# Designing a minibinder for a DUF6978 family protein

The target is a DUF6978 family protein from Sulfurimonadaceae.

Target sequence: MALTNEQAKLLFGLEKETESRSYKLPNPNEILTISLSAKDERFKDELFSLDISRKSLSLKKKTFQKRAQENIVLRRLDFFGGHHNPALDHIPNNLESSIVELMKKYTDVRFSNQTHIHFYIDGYGEKWAFPISEFDFGQSDDILDQTKEFCLYCNVTVLPAFNMKDLLCMI

Starting binder: NEEEKIYKLEMKGLKNAYKELSQSKSPIDEDELENLKDDVVDVFKDLIKLANSEEAREEALELFIEIMKEMAKKASQ

The predicted pose of the binder on its target:
């Protein structure tokens, strides 16, 4: 199942709210999945989620991702880690020029131990990633800050309370 | 103390990674191996920083060396 770039932009941009008003942030080796719903009644049946994963050998690595329709990753923020971008072999239709310029800049580039964010792009899925230095967020090492920033980036307009289970959460 | 808890957590993670790598019969591609190498190096640096005895530093170093040897074997497959 694939989205056009227009559909992906629409679904990502919808104002969303969390199912619960309080969540416990994950400790190392844990995953938290947050169910989201769109505030726009026309999209009330759309399925959205936000995942926070700490399932990595390196304790500082975290993955934040926004999914639509259960399986489509619209954005994935990897704090540290590696990735190899595809070669740019075609220009996608109906994609913002700023994203096309990033694809041209980072065609076939490999990131090593570097924070980067994946974008869903029709024809590529979420295979394209760009370093966080190209964006105005994602600079904090604090999981609480990281979570709040990613929620706001994904247009979660009313943040729930995010709590820590214990001191391991702060690693 | 917290540093000792973190050391134990990371040491356990590294031991599990070594076990999985040494027991796997499957080939590992270059990108996956490079990412694993980056993780192992990061964990090793943390372990050396957190170690509170010479014995702890030696244990971490020995495990690091064994994992690096195993990754080299996988790279040649």
């Amino acid at each position: 199942m694939a989205l056009t770039n227009e559909q992906a932009k629409l679904l990502f941009g919808l104002e969303k709210e969390t199912e619960s008003r309080s969540y416990k942030l994950p400790n190392p080796n844990e995953i938290l999945t947050i169910s989201l719903s769109a505030k726009d009644e026309r999209f009330k049946d759309e399925l959205f989620s936000l995942d926070i994963s700490r399932k990595s050998l390196s304790l500082k690595k975290k993955t934040f991702q926004k999914r639509a329709q259960e399986n489509i990753v619209l954005r994935r923020l990897d704090f540290f880690g590696g990735h190899h971008n595809p070669a740019l072999d075609h220009i996608p239709n109906n994609l913002e020029s700023s994203i096309v310029e990033l694809m041209k800049k980072y065609t076939d580039v490999r990131f090593s131990n570097q924070t980067h964010i994946h974008f869903y792009i029709d024809g590529y899925g979420e295979k394209w990633a760009f370093p966080i230095s190209e964006f105005d967020f994602g600079q904090s090492d604090d999981i609480l800050d990281q979570t709040k920033e990613f929620c706001l980036y994904c247009n979660v307009t009313v943040l729930p309370a995010f709590n820590m289970k214990d001191l391991l959460c702060m690693i | 103390n917290e540093e000792e808890k973190i050391y134990k957590l990371e040491m356990k993670g590294l031991k599990n990674a070594y076990k999985e790598l040494s027991q796997s019969k499957s080939p590992i591609d270059e990108d996956e191996l490079e990412n694993l190498k980056d993780d192992v190096v990061d964990v090793f640096k943390d372990l050396i920083k957190l170690a509170n005895s010479e014995e702890a530093r030696e244990e971490a170093l020995e495990l690091f060396i064994e994992i690096m040897k195993e990754m080299a074997k996988k790279a040649s497959q």

All structures and binding outcomes described here come from a structure prediction model, not from measurement.

## Around target residues R110 and L59

The first design, L9I+D31Q+E34Y+V43T, is predicted to be a far weaker hit than the starting binder. Originally, binder L9 rests against target P28 and L59, binder V43 against target L57, and binder D31 and E34 against target R110, with D31 forming a salt bridge. The model cannot place the new design reliably, so no single swap can be blamed. The starting binder remains the current lead.

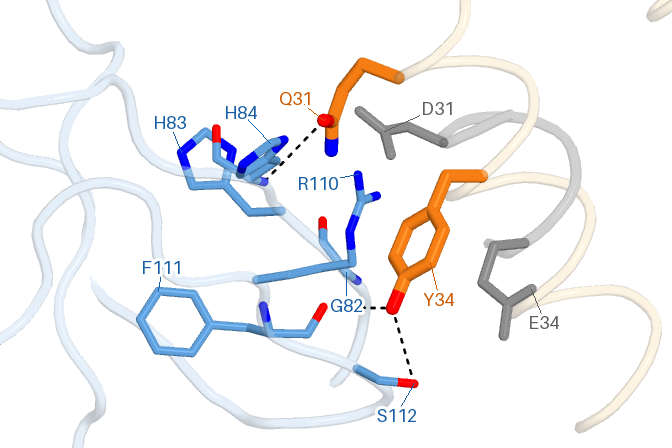
E34Y+D31Q near target H84 and R110, with old side chains in gray, new ones in orange and target residues in blue. Here and below, any dashes link polar atoms that lie close in one sampled model; some don't hold up in repeat predictions, and the text doesn't count them.

For D31Y, the model expects binding to fall. The tyrosine lies against target G82, H83, H84 and R110 and hydrogen-bonds to the H83 backbone, but it cannot keep aspartate's salt bridge to R110. The broader contact may not repay the lost charge, and the swap is dropped.

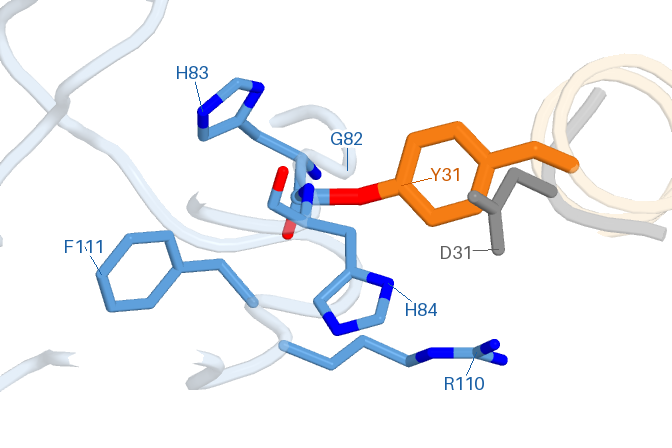
D31Y beside target G82, H83, H84 and R110.

## The target loop from S56 to K61

Here L14M is examined, and predicted binding is about unchanged. Methionine meets target L57 as leucine does, one hydrophobic side chain plausibly standing in for another. Contacts shift elsewhere without evident benefit, and the current lead keeps L14.

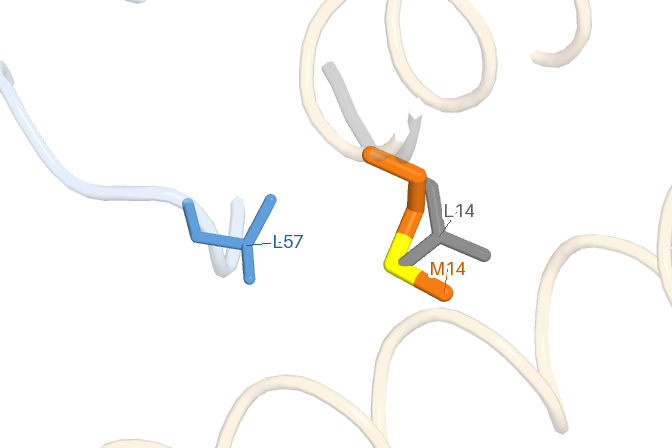
L14M beside target L57.

The binder with E2D+L9E+A17R+N35D is modelled as a far weaker hit than the current lead. It has no dependable bound structure and is set aside. Charges at binder positions 9 and 17 probably suit the nonpolar target residues P28, L59 and L57 poorly. However, the swaps also alter binder E2, which touches target L167, and binder N35, which hydrogen-bonds to target R110.

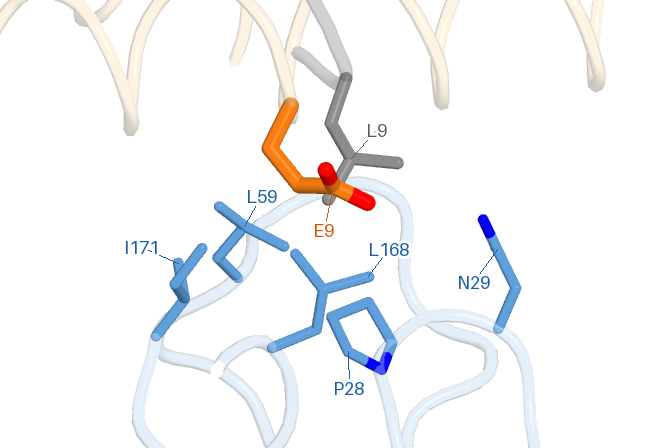
L9E near target P28, N29 and L59.

With L36Y, the model expects binding to drop, so leucine stays. Both side chains only graze target L57, which explains little. Elsewhere, binder D42 loses its hydrogen bond to target N113, while binder N35 gains one to the backbone of target G82.

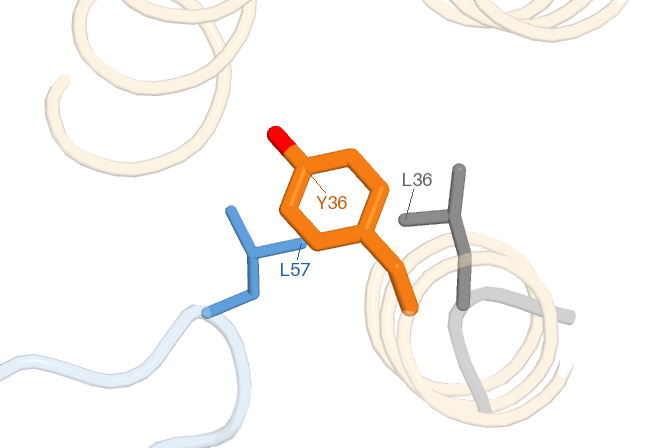
L36Y near target L57.

Next comes D39V, which greatly diminishes predicted binding. Binder D39 sits against target L57, S58 and K61 and forms a salt bridge with K61. Valine has no charge to offer the lysine, a likely reason the model finds no convincing way to dock this design. The swap is discarded.

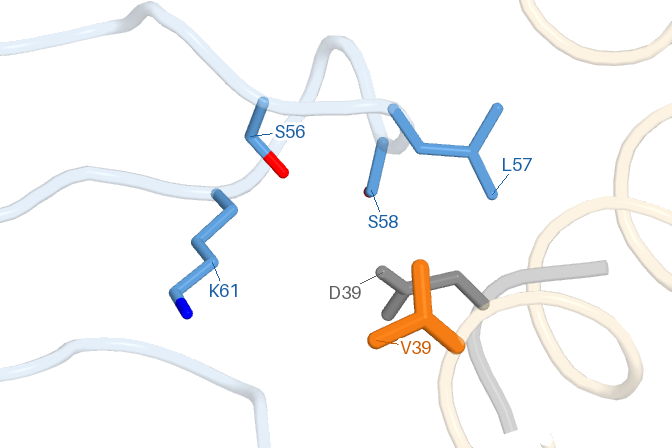
D39V beside target L57, S58 and K61.

## Binder helices 1 and 2 across the target surface

The design with G13N+E34L is predicted to be a stronger hit than the current lead. Binder G13 only skims target L57, whereas the asparagine's amide reaches target N29 with a hydrogen bond. Binder L34 keeps the contact with target R110 without glutamate's charge, and binder D31 now touches and hydrogen-bonds to target H84. Either swap could be responsible, and both carry forward.

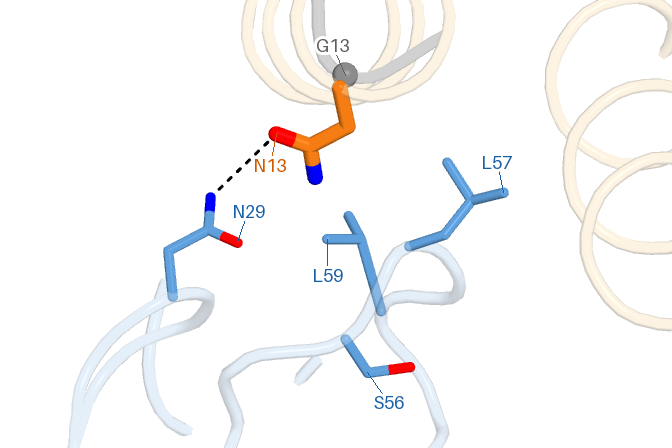
G13N among target N29, S56, L57 and L59.

For E2L, the model expects binding to rise. In the current lead, binder E2 no longer has a steady partner, while leucine brushes target L168. A nonpolar side chain may suit that hydrophobic helix better, although so light a touch is a thin explanation. The swap joins the current lead.

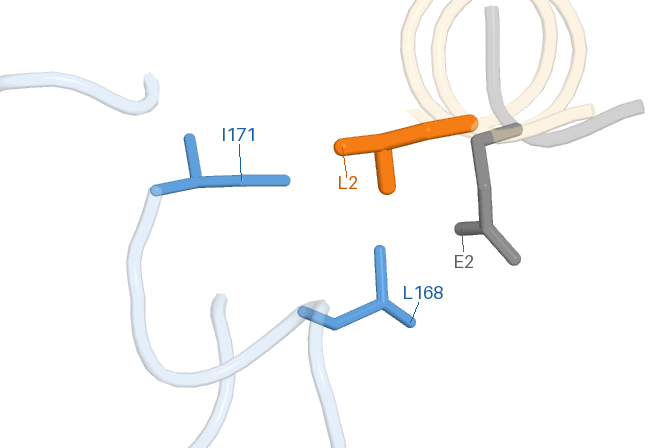
E2L near target L168 and I171.

Here E10A+A17F+S26K+D39E is examined, and predicted binding is enhanced. Binder E39 keeps the salt bridge to target K61 and, being one carbon longer than aspartate, also hydrogen-bonds to the backbone of target L57 and S58. Binder A10 still meets target L59, and binder F17 offers target L57 a larger nonpolar surface. Position 26, in a binder loop, stays out of steady contact, while binder N13 gains a hydrogen bond to the backbone of target S56. The added backbone bonds are a plausible cause, but no swap is isolated. All four enter the current lead.

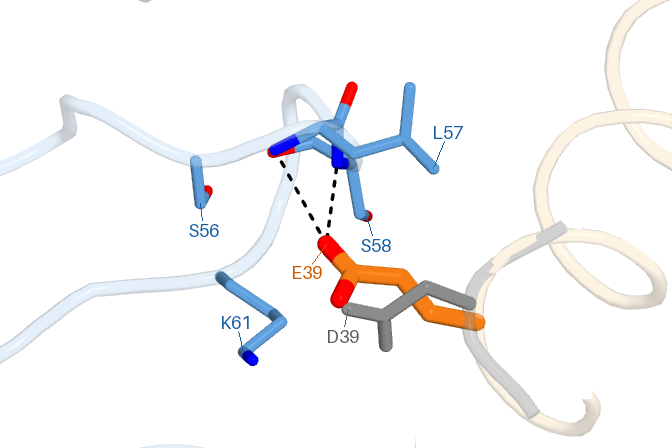
D39E beside target S56, L57, S58 and K61.

## Target P28, L57 and L59 and their surroundings

The binder with L9F is computed to be a far weaker hit than the current lead. Phenylalanine touches target P28 and L59 as leucine does, but binder N13 loses its bonds to the backbone of target S56 and L57, and binder E39 loses its packing against L57. The bulkier ring may push the loop out of position. Leucine is retained.

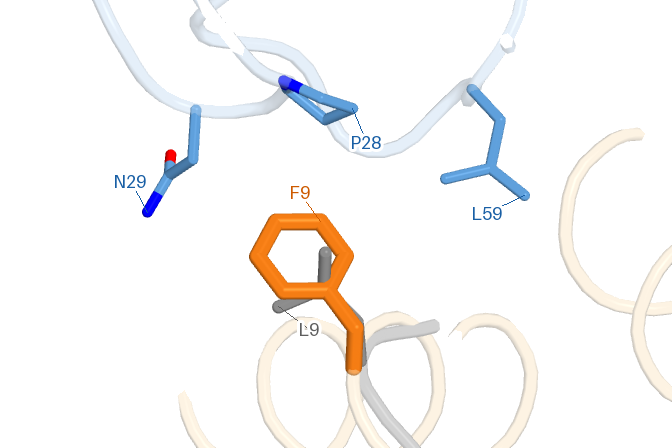
L9F beside target P28, N29 and L59.

For L2V+L14Y+D38E+V40E, the model expects binding to fall steeply. Valine loses binder L2's light touch on target L167 and L168, but binder Y14 still meets target L57, and binder E38 keeps the hydrogen bond to target S112. These modest changes do not explain so large a loss. One possibility is that V40E, which only grazes target L57, puts a charge in a nonpolar part of the binder. None of the swaps is kept.

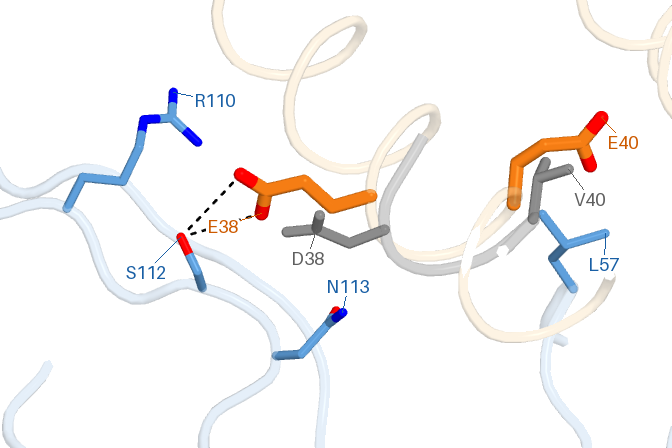
D38E+V40E with target L57, R110, S112 and N113.

The next design is L2F+N13G+D31R+E39D, and modelled binding is sharply diminished. Glycine removes binder N13's hydrogen bonds to target N29, S56 and L57. The shorter binder D39 still pairs with target K61 but loses the backbone bonds to target L57 and S58. These losses seem to outweigh binder F2's fuller contact with target L167 and L168 and binder R31's new salt bridge to target D108, though the effects cannot be separated. The current lead stands.

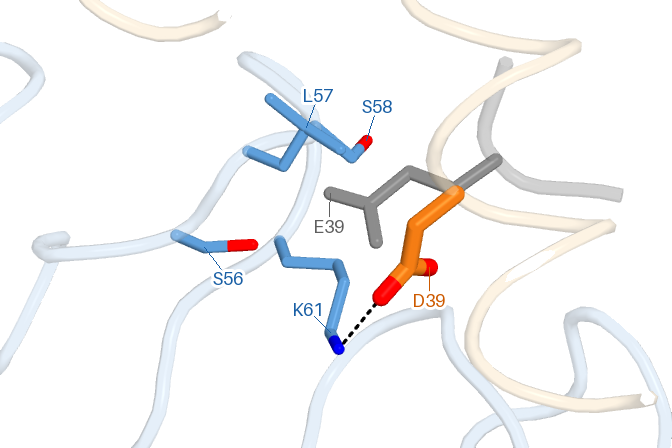
E39D beside target S56, L57, S58 and K61.

With V43G, the binder is a weaker predicted hit than the current lead. Valine nestles against target L57 and S58, which glycine scarcely reaches. Binder L9 and A10 also lose target L59, and binder N13 loses its bond to target S56, despite gains elsewhere. Valine may help seat the whole loop, and glycine can also loosen a helix, so V43 stays.

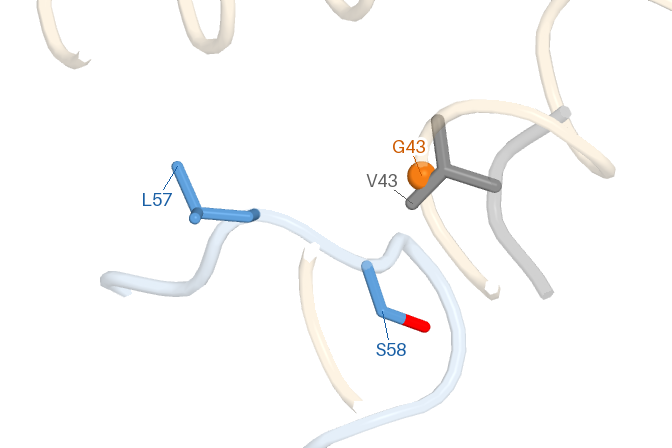
V43G beside target L57 and S58.

For L9W, the model expects a large fall in binding. Tryptophan keeps leucine's contacts with target P28 and L59, but binder A10 parts from target L59 and binder D38 loses its hydrogen bond to target S112. Together with L9F, this suggests there is too little room for an aromatic ring. The swap is dropped.

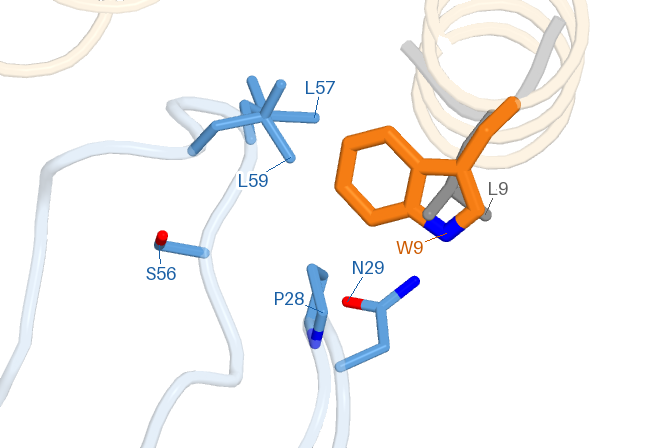
L9W among target P28, N29, L57 and L59.

## From target K61 to the C-terminal residues

Here L34F+E39F is examined, and predicted binding is much reduced. Binder F34 keeps target R110 and adds S112. Binder F39 spreads over target S58, K61, F80 and G81, but gives up glutamate's salt bridge and backbone hydrogen bonds, while binder N35 loses its bond to target R110. As with D39V, losing the acid is a likely cause, although L34F may contribute. Neither swap carries forward.

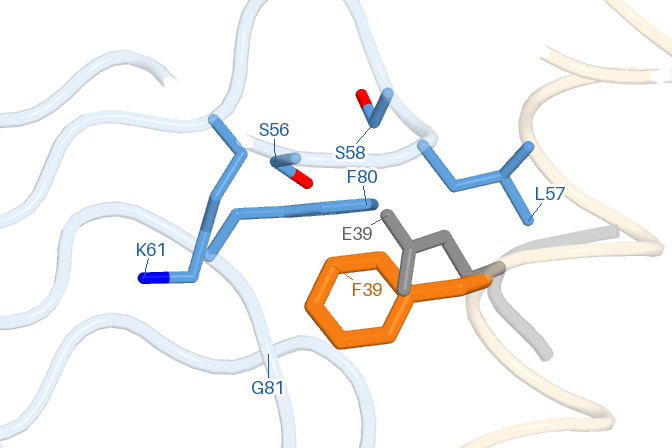
E39F among target S58, K61, F80 and G81.

The design with I6L+D42L+K45E+E70M is modelled as a weaker hit than the current lead. Binder L6 adds target L59 and L168 to the existing I171 contact, and binder L42 trades a salt bridge with target K60 for contact with target S58 and F80. Binder E39 loses its hold on target S58, while binder positions 45 and 70 make no steady contact before or after. The lost polar pairings may matter more than the added packing, and the design is set aside.

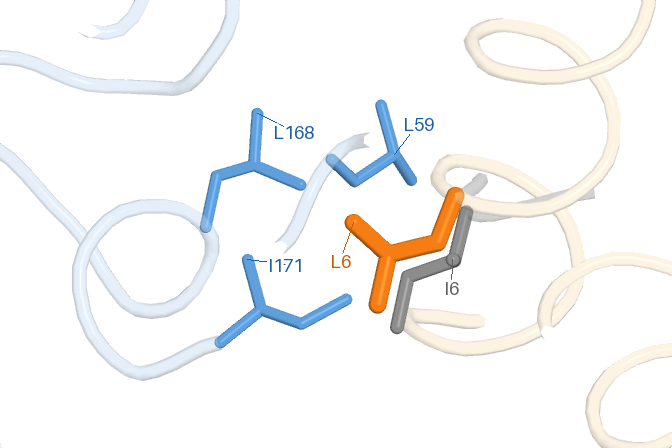
I6L near target L59, L168 and I171.

For L2F+A10G, the model expects binding to hold about level. Binder F2 sits more fully against target L167 and L168 than leucine does, while binder G10 retains little of alanine's contact with target L59. The effects may cancel, or both may be small. The current lead is unchanged.

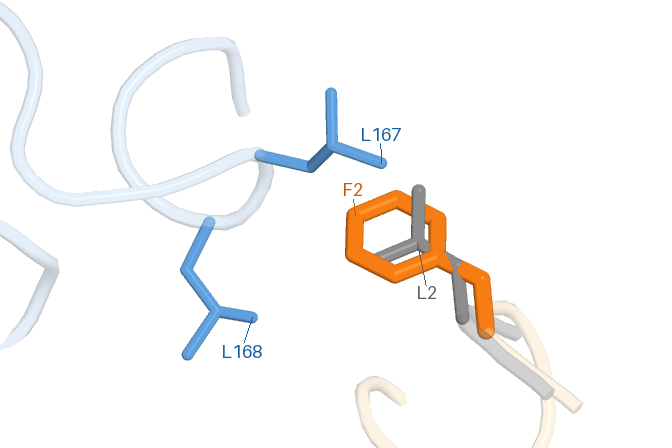
L2F beside target L167 and L168.

## The whole interface

The best design overall is E2L+E10A+G13N+A17F+S26K+E34L+D39E. It is predicted to bind far better than the starting binder, and the model is confident in its interface.

Final sequence: NLEEKIYKLAMKNLKNFYKELSQSKKPIDEDELLNLKDEVVDVFKDLIKLANSEEAREEALELFIEIMKEMAKKASQ

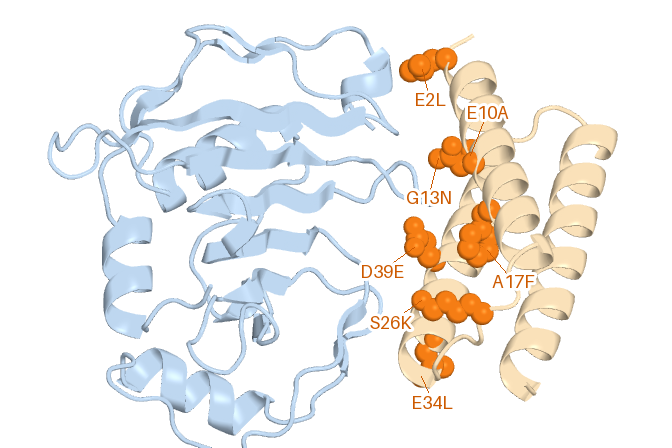
The final complex, with the target in pale blue, the binder in pale orange and side chains that differ from the start as orange spheres.

The predictions favor a binder that covers the target's L57 and L59 with nonpolar side chains while hydrogen-bonding to the backbone of the same loop. Binder L9, A10, L14, F17 and V43 supply the cover, with methionine tolerated at 14. Binder N13 and E39 supply the backbone bonds and also engage target N29 and K61, respectively, although each arrives alongside other swaps.

Around this center, leucine is favored over glutamate at binder position 2. Binder L34 and N35 meet target R110, and the binder's acidic D31, D38 and D42 pair with target H84, S112 and K60, respectively.

The predictions disfavor aromatic rings at binder position 9, nonpolar residues at 39, tyrosine at 31 or 36, and glycine at 43. They also give little reason to trade an existing salt bridge or hydrogen bond for broader nonpolar contact.